# Nanobody variants against a DUF1318 protein

Our target is a DUF1318 domain-containing protein from Enterobacterales. The site we are looking at is mostly helical, with a few loop residues, and the binder is a nanobody of 117 residues.

Here is the target: MKKRVLWLMAIGGLFSSMAMALTLDEAKTQGRLGETLSGYVAPVKQDAQTLELVSRINNGRSEQYQQVAQANHITIDQVARMAGQKLVARAQPGEYVRGINGQWLKK

And here is the starting nanobody: QLQLVESGGGLVQAGGSLRLSCTASGSTDVMGWFRQGPGKEREFVASILVSSGSTYYVDSVKGRFTISRDNAKNTLYLQMNSLKSEDTAVYYCAAARFLSRDASFHWGKGTRVTVSS

Predicted starting complex, target first:
Amino acid sequence: MKKRVLWLMAIGGLFSSMAMALTLDEAKTQGRLGETLSGYVAPVKQDAQTLELVSRINNGRSEQYQQVAQANHITIDQVARMAGQKLVARAQPGEYVRGINGQWLKK
Amino acid sequence: QLQLVESGGGLVQAGGSLRLSCTASGSTDVMGWFRQGPGKEREFVASILVSSGSTYYVDSVKGRFTISRDNAKNTLYLQMNSLKSEDTAVYYCAAARFLSRDASFHWGKGTRVTVSS
């Protein structure tokens, strides 16, 4: 009796969507979004792809900030603001950042 | 384990000054001061980014408080001038590390500041 390797039945569902998706680093390089002192990214461009990426990144950050805030008995905004200081400072030349005045600055 | 040790609290009259210190036992990304007044939640006061010295202040202390750091001594300072009764609180040194997969906060035990009129 011949031994056979079972193929996964999900072959038709193996589409790589990663070739179509913007990364955070690509979006920063393209000037589509930027870091803010609030600890969240904000859109520079208002297209649907940029807005969807901003939402996804910020949802993930919000979950992390909330866990840290609860563990330390401080507010989520306080955690996010301290993270924002680091994130804004680490922005590369040519990337957009936004401070407390709400104005974009290209580094 | 990162340890933070505060000092410099005390009793001072309104309009006076105090300088708080906090020594850290290891490396950090952001250091700062929080305070907790009687019957209040702990609130942010000021922070400094270790790598650049960039500072941020809550509005109520701008122009009166100055945060600074001595990198060689790994020591954080808070110079508090023009003190008001509403500045009465326990002041906590805080340090945060923001790693790609984790974020953590570390706290000192606090130093009490009492501003009398």

Numbering runs sequentially along each chain, rather than by an antibody scheme. All the structures and outcomes are computed, not measured.

The target offers a largely hydrophobic patch, made of Val68, Ile74, Val79 and Met82 with Asn72 alongside, and a more polar stretch carrying Gln85, Lys86 and Arg90. At the start, the binder's Phe105 lies across the patch, joined by its Phe34 and Trp107. The binder's Asp29, Leu49 and Phe98 gather around target Lys86. We compare each variant with the baseline, meaning the best design so far.

1. We begin with p.Phe105Leu, which is flagged for a predicted loss of affinity. The binder's phenylalanine touches target Val68, Asn72, Ile74, Val79 and Met82, and with leucine the nanobody cannot be placed reliably. The starting interface may depend on the ring's broad reach, so Phe105 stays.

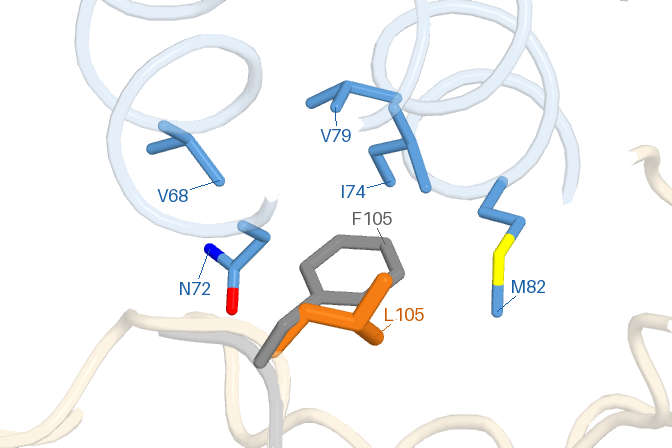
The p.Phe105Leu variant is laid onto the baseline pose, with the old side chain gray, the new one orange, and target Val68, Asn72, Ile74, Val79 and Met82 blue. Dashes in these pictures mark polar contacts in a single prediction; some don't hold up in repeat predictions, and the text doesn't count them.

2. Relative to the baseline, p.Ser54Phe is predicted to disfavor complex formation. The serine only grazes target Gln85, yet the variant has no dependable binding mode. So faint a contact does not explain the loss.

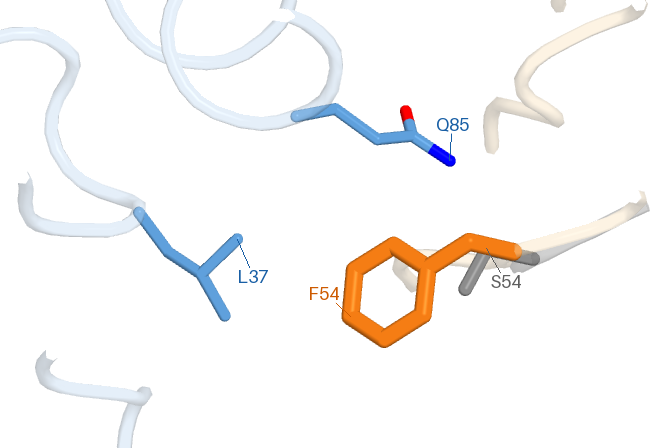
The p.Ser54Phe mutation is shown with target Leu37 and Gln85.

3. Following p.Asp29Gln/p.Phe105Glu, the modelled complex is less stable, and its geometry is uncertain. One mutation removes the charge that pairs with target Lys86, while the other brings a charge to the hydrophobic patch. Either could be costly, and we cannot separate them.

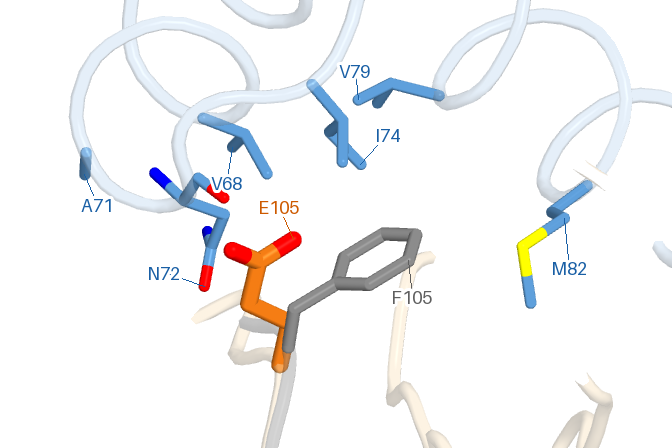
The p.Phe105Glu mutation is overlaid on the baseline pose near target Val68, Ile74, Val79 and Met82.

4. Now consider p.Phe98Tyr: predicted binding is diminished. The phenylalanine rests against target Met82, Ala83 and Lys86, with a backbone hydrogen bond to that lysine. Tyrosine yields no convincing arrangement, perhaps because its hydroxyl is hard to accommodate against a surface made mostly of carbon.

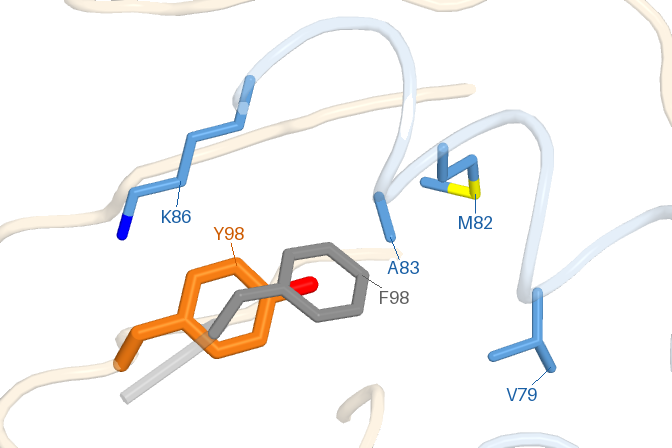
The p.Phe98Tyr variant is overlaid on the baseline pose beside target Met82, Ala83 and Lys86.

5. As a result of p.Phe98Gly, computed affinity decreases. The side chain that meets target Met82, Ala83 and Lys86 is gone, and the nanobody's placement is unclear. Lost packing and a floppier loop are both plausible causes. Our baseline is still the starting design.

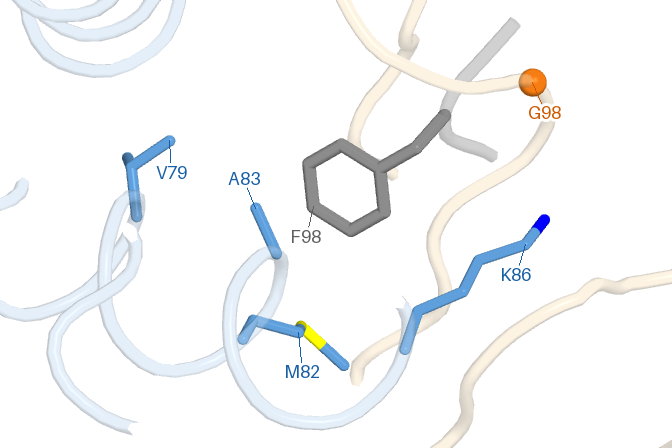
The p.Phe98Gly mutation is shown with target Val79, Met82, Ala83 and Lys86.

6. The p.Ala103Ile variant is predicted to associate more readily than the baseline. Alanine reaches only target Val68, whereas isoleucine also reaches Gln64 and Tyr65. Covering more of that helix apparently outweighs a cost elsewhere, since binder Phe98 loses its contact with target Met82 and its backbone hydrogen bond to Lys86. We carry Ile103 forward.

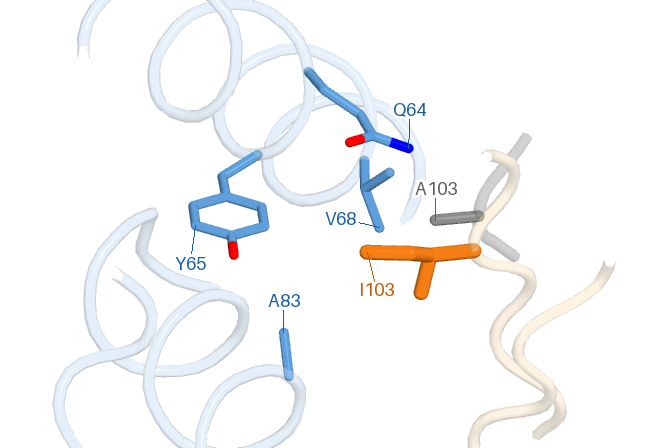
The p.Ala103Ile mutation is shown with target Gln64, Tyr65 and Val68.

7. For p.Ser54Phe/p.Phe98Leu, the prediction flags an affinity loss. The ring lying against target Ala83 and Lys86 is replaced, and no trustworthy complex emerges. But remember that p.Ser54Phe is unfavorable alone, so we cannot pin this on the leucine.

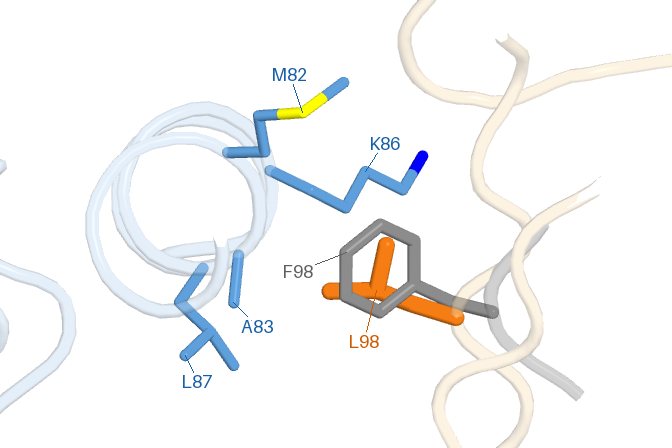
The p.Phe98Leu mutation is shown with target Met82, Ala83, Lys86 and Leu87.

8. Compared with the baseline, p.Leu49Glu is predicted to favor complex formation by a large margin. Leucine simply leans on target Lys86. Glutamate keeps that contact, adds a salt bridge to it, and extends to target Gln85 and Ala89, although binder Arg42 leaves target Ile74. A long acidic side chain likely suits this basic stretch because it supplies both packing and opposite charge. Glu49 joins the baseline.

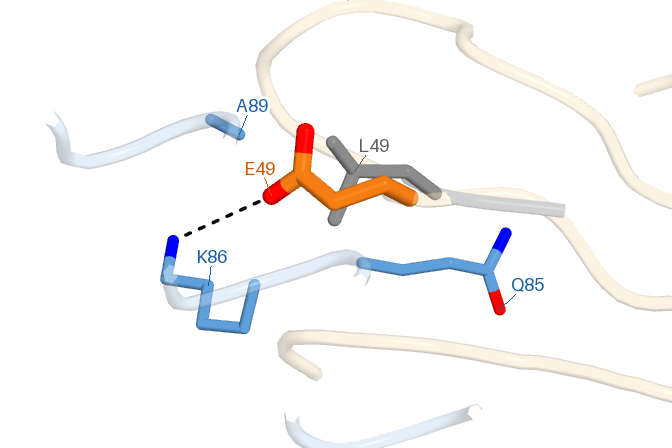
The p.Leu49Glu mutation is shown with target Gln85, Lys86 and Ala89.

9. After p.Phe105Val, the modelled complex is about equally stable. Of the ring's target partners, valine retains only Asn72, while target Met82 exchanges binder Phe34 for binder Phe98. The contacts do not readily explain this tolerance; perhaps the binder needs the ring less once it has Ile103 and Glu49. With no clear gain, we keep Phe105.

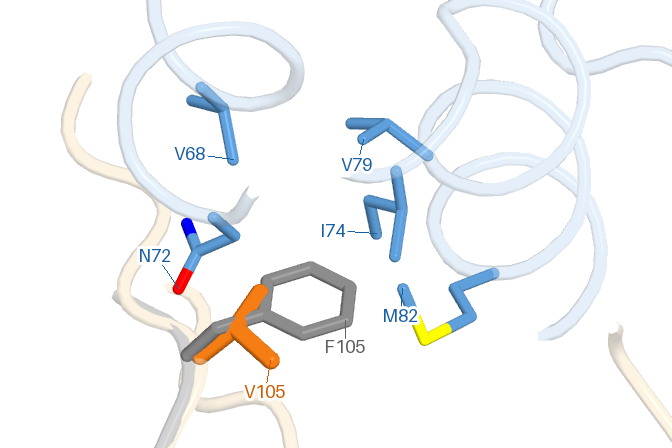
The p.Phe105Val mutation is shown with target Val68, Asn72, Ile74, Val79 and Met82.

10. Next we examine p.Asp29Tyr, and predicted binding is essentially unaffected. Tyrosine gives up the salt bridge to target Lys86 and lies against both Lys86 and Arg90. Meanwhile, binder Glu49 switches its salt bridge from that lysine to the arginine. The new pairing may offset what is lost, and the baseline stands.

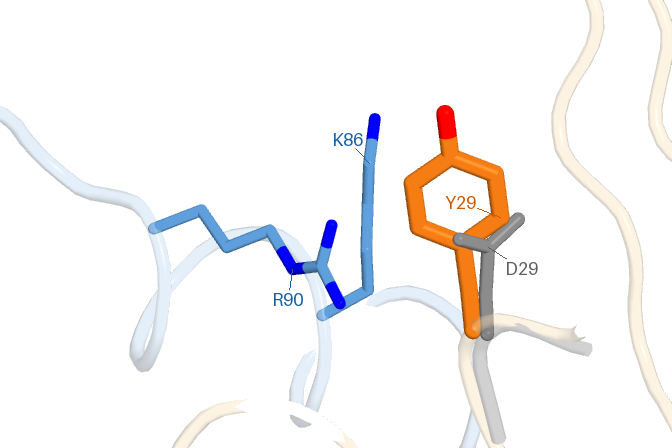
The p.Asp29Tyr mutation is shown with target Lys86 and Arg90.

11. With p.Ser54Arg, computed affinity holds. Serine brushes target Gln85, arginine finds no lasting partner, and binder Tyr56 stops packing against target Arg81. A flexible, charged side chain can presumably stay in solvent more comfortably than the phenylalanine we saw here. We retain serine.

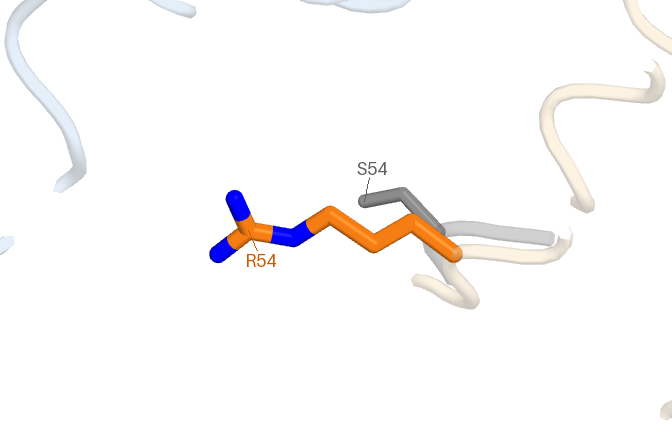
The p.Ser54Arg mutation is shown with no target residue near enough to draw.

12. The p.Phe105Tyr variant is expected to associate far less readily than the baseline. Notice that tyrosine touches the same target residues as phenylalanine, so the contacts alone give no explanation. One reasonable inference is that its hydroxyl must shed water to enter the hydrophobic patch, with no hydrogen bond in return.

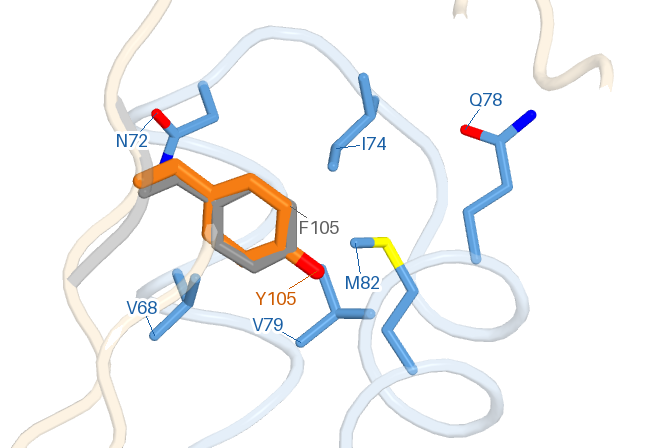
The p.Phe105Tyr mutation is shown with target Val68, Asn72, Ile74, Gln78, Val79 and Met82.

13. The pair p.Glu49Gln/p.Ser51Tyr is flagged for lower predicted affinity. Glutamine preserves the packing with target Gln85, Lys86 and Ala89 but cannot form the salt bridge, and binder Asp29 loses its own bridge too. Binder position 51 stays marginal, skimming target Arg90 instead of Lys86 and Ala89. The missing charge is the likelier cause, though this pair does not isolate it.

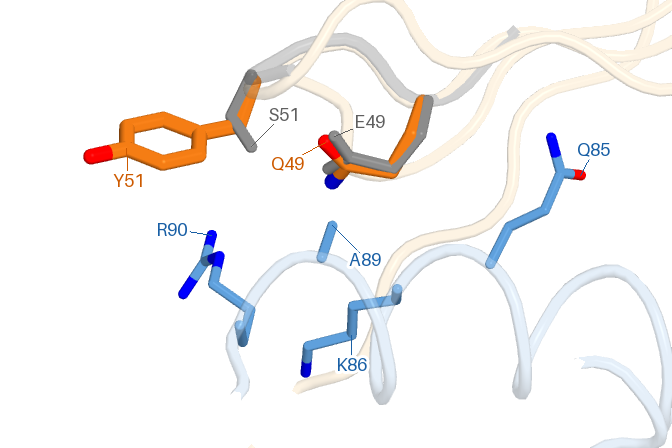
The p.Glu49Gln/p.Ser51Tyr mutations are shown with target Gln85, Lys86, Ala89 and Arg90.

14. Against the baseline, p.Phe98Val is predicted to leave complex formation about the same. Valine maintains contact with target Ala83 and Lys86, and adds Leu87 and a backbone hydrogen bond to Arg90. Target Gln64 trades packing with binder Ile103 for a hydrogen bond with binder Asp102. A smaller hydrophobic residue seems sufficient in this background, but Phe98 remains.

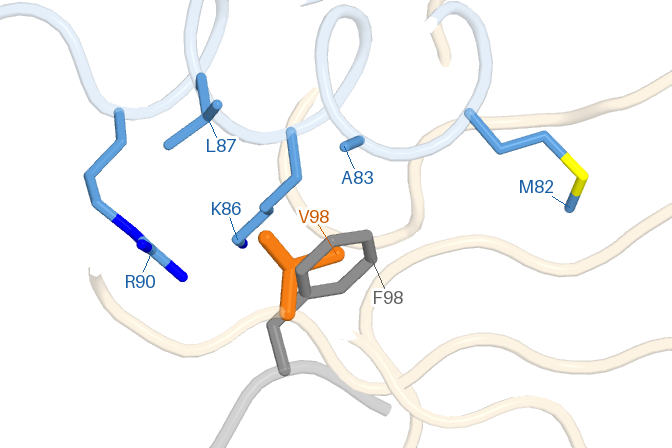
The p.Phe98Val mutation is shown with target Ala83, Lys86, Leu87 and Arg90.

15. Following p.Glu49Asp, the computed complex is less stable. Aspartate keeps target Ala89 but no longer packs against Gln85 or Lys86, and it pairs with target Arg90, as binder Asp29 now does too. The charge is unchanged, which suggests that glutamate's extra length matters. We stay with Glu49.

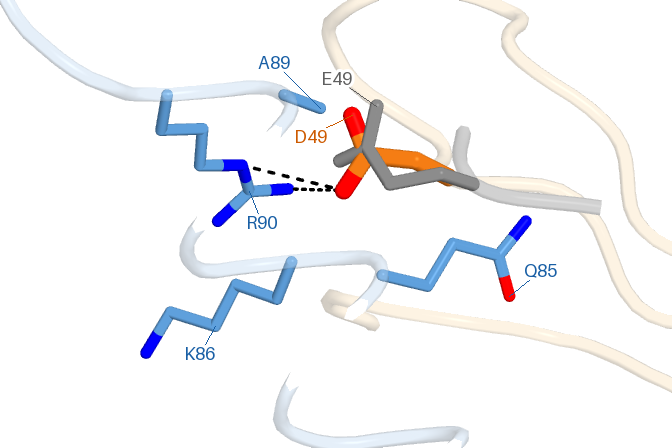
The p.Glu49Asp mutation is shown with target Gln85, Lys86, Ala89 and Arg90.

16. Let us take p.Glu49Trp/p.Tyr56Arg: predicted binding is greatly diminished, and no well-defined pose appears. A bulky ring replaces the acid paired with target Lys86. A positive charge replaces a tyrosine that hydrogen bonds to target Arg81 and touches target Ile100. Lost pairing, crowding and repulsion could all contribute.

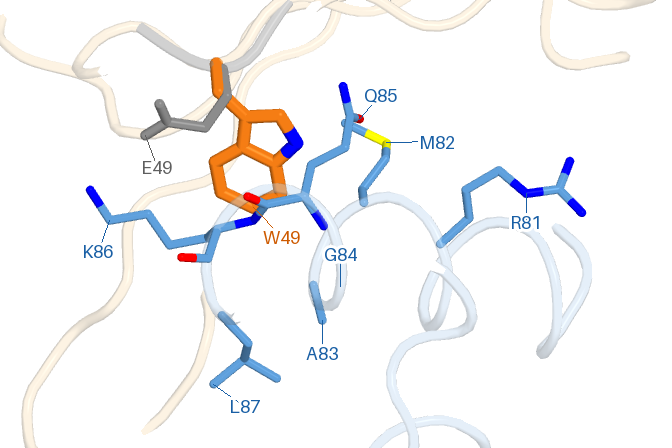
The p.Glu49Trp mutation is overlaid on the baseline pose near target Arg81, Met82, Gln85 and Lys86.

17. As a result of p.Ala96Leu/p.Phe105Leu, predicted affinity increases. Binder Ala96 hardly reaches target Met82, but leucine settles against it, while the smaller Leu105 keeps only target Asn72 and Met82. Elsewhere, binder Arg42 regains target Ile74, binder Phe98 gains target Leu87, and binder Tyr56 lets go of target Ile100. The leucines may share the work of covering the methionine, but neither is tested alone on this baseline. We carry both forward.

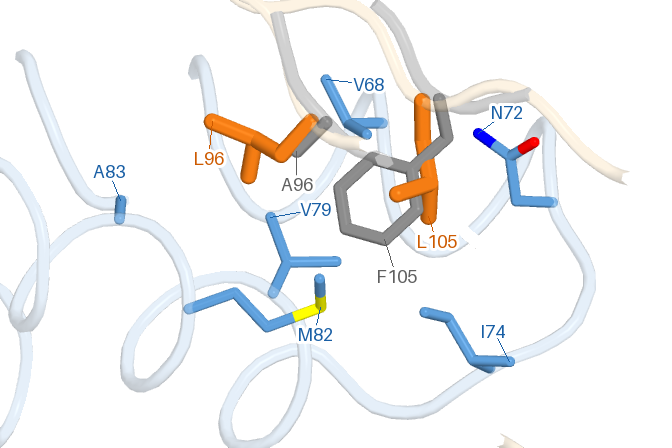
The p.Ala96Leu/p.Phe105Leu mutations are shown with target Val68, Asn72, Ile74, Val79 and Met82.

18. The p.Ile48Lys variant is modelled to associate about as readily as the baseline. Either side chain makes only glancing contact with target Gln85, so the position probably contributes little to the interface. Ile48 stays.

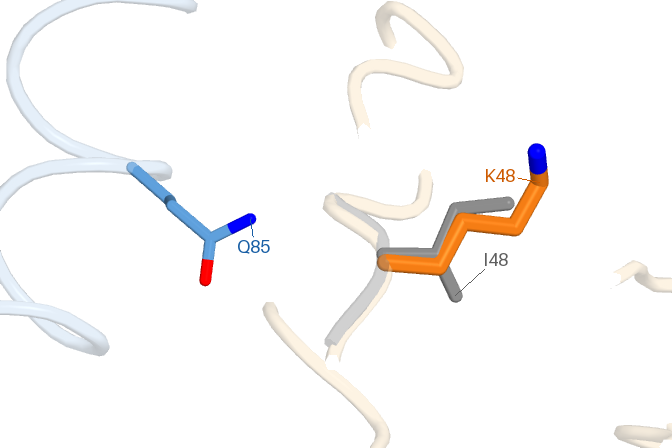
The p.Ile48Lys mutation is shown with target Gln85.

That brings us to the best design of the series, p.Leu49Glu/p.Ala96Leu/p.Ala103Ile/p.Phe105Leu. Its predicted binding is far better than that of the start, and its interface is modelled with confidence.

Here is its sequence: QLQLVESGGGLVQAGGSLRLSCTASGSTDVMGWFRQGPGKEREFVASIEVSSGSTYYVDSVKGRFTISRDNAKNTLYLQMNSLKSEDTAVYYCAALRFLSRDISLHWGKGTRVTVSS

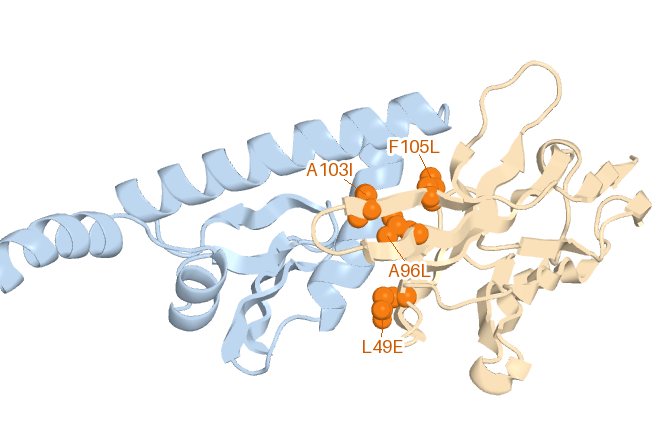
The whole final complex is shown with the target pale blue, the binder pale orange, and side chains that differ from the start as orange spheres.

So what does this target want from a binder? At its basic stretch, the predictions favor glutamate at binder position 49, long enough to lie along target Gln85, Lys86 and Ala89 while forming a salt bridge. Binder Asp29 also pairs with that lysine, although tyrosine serves about as well.

Across the hydrophobic surface, they favor nonpolar side chains: isoleucine at binder position 103 against target Gln64, Tyr65 and Val68, and leucines together at binder positions 96 and 105 around target Met82. Binder position 98 accepts phenylalanine or valine. The binder's Phe34, Phe44, Ser47 and Trp107 also sit in the interface, though no variant tests them.

As for what to avoid in the binder, the predictions argue against tyrosine at 98 and especially at 105, glycine at 98, phenylalanine at 54, and a shorter acid at 49. Variants that remove the charge of Glu49 or put a charge at 105 also fare worse, though each carries another mutation. And keep the background in mind: leucine at 105 is unfavorable alone in the starting design, yet it belongs to the combination that the predictions favor most.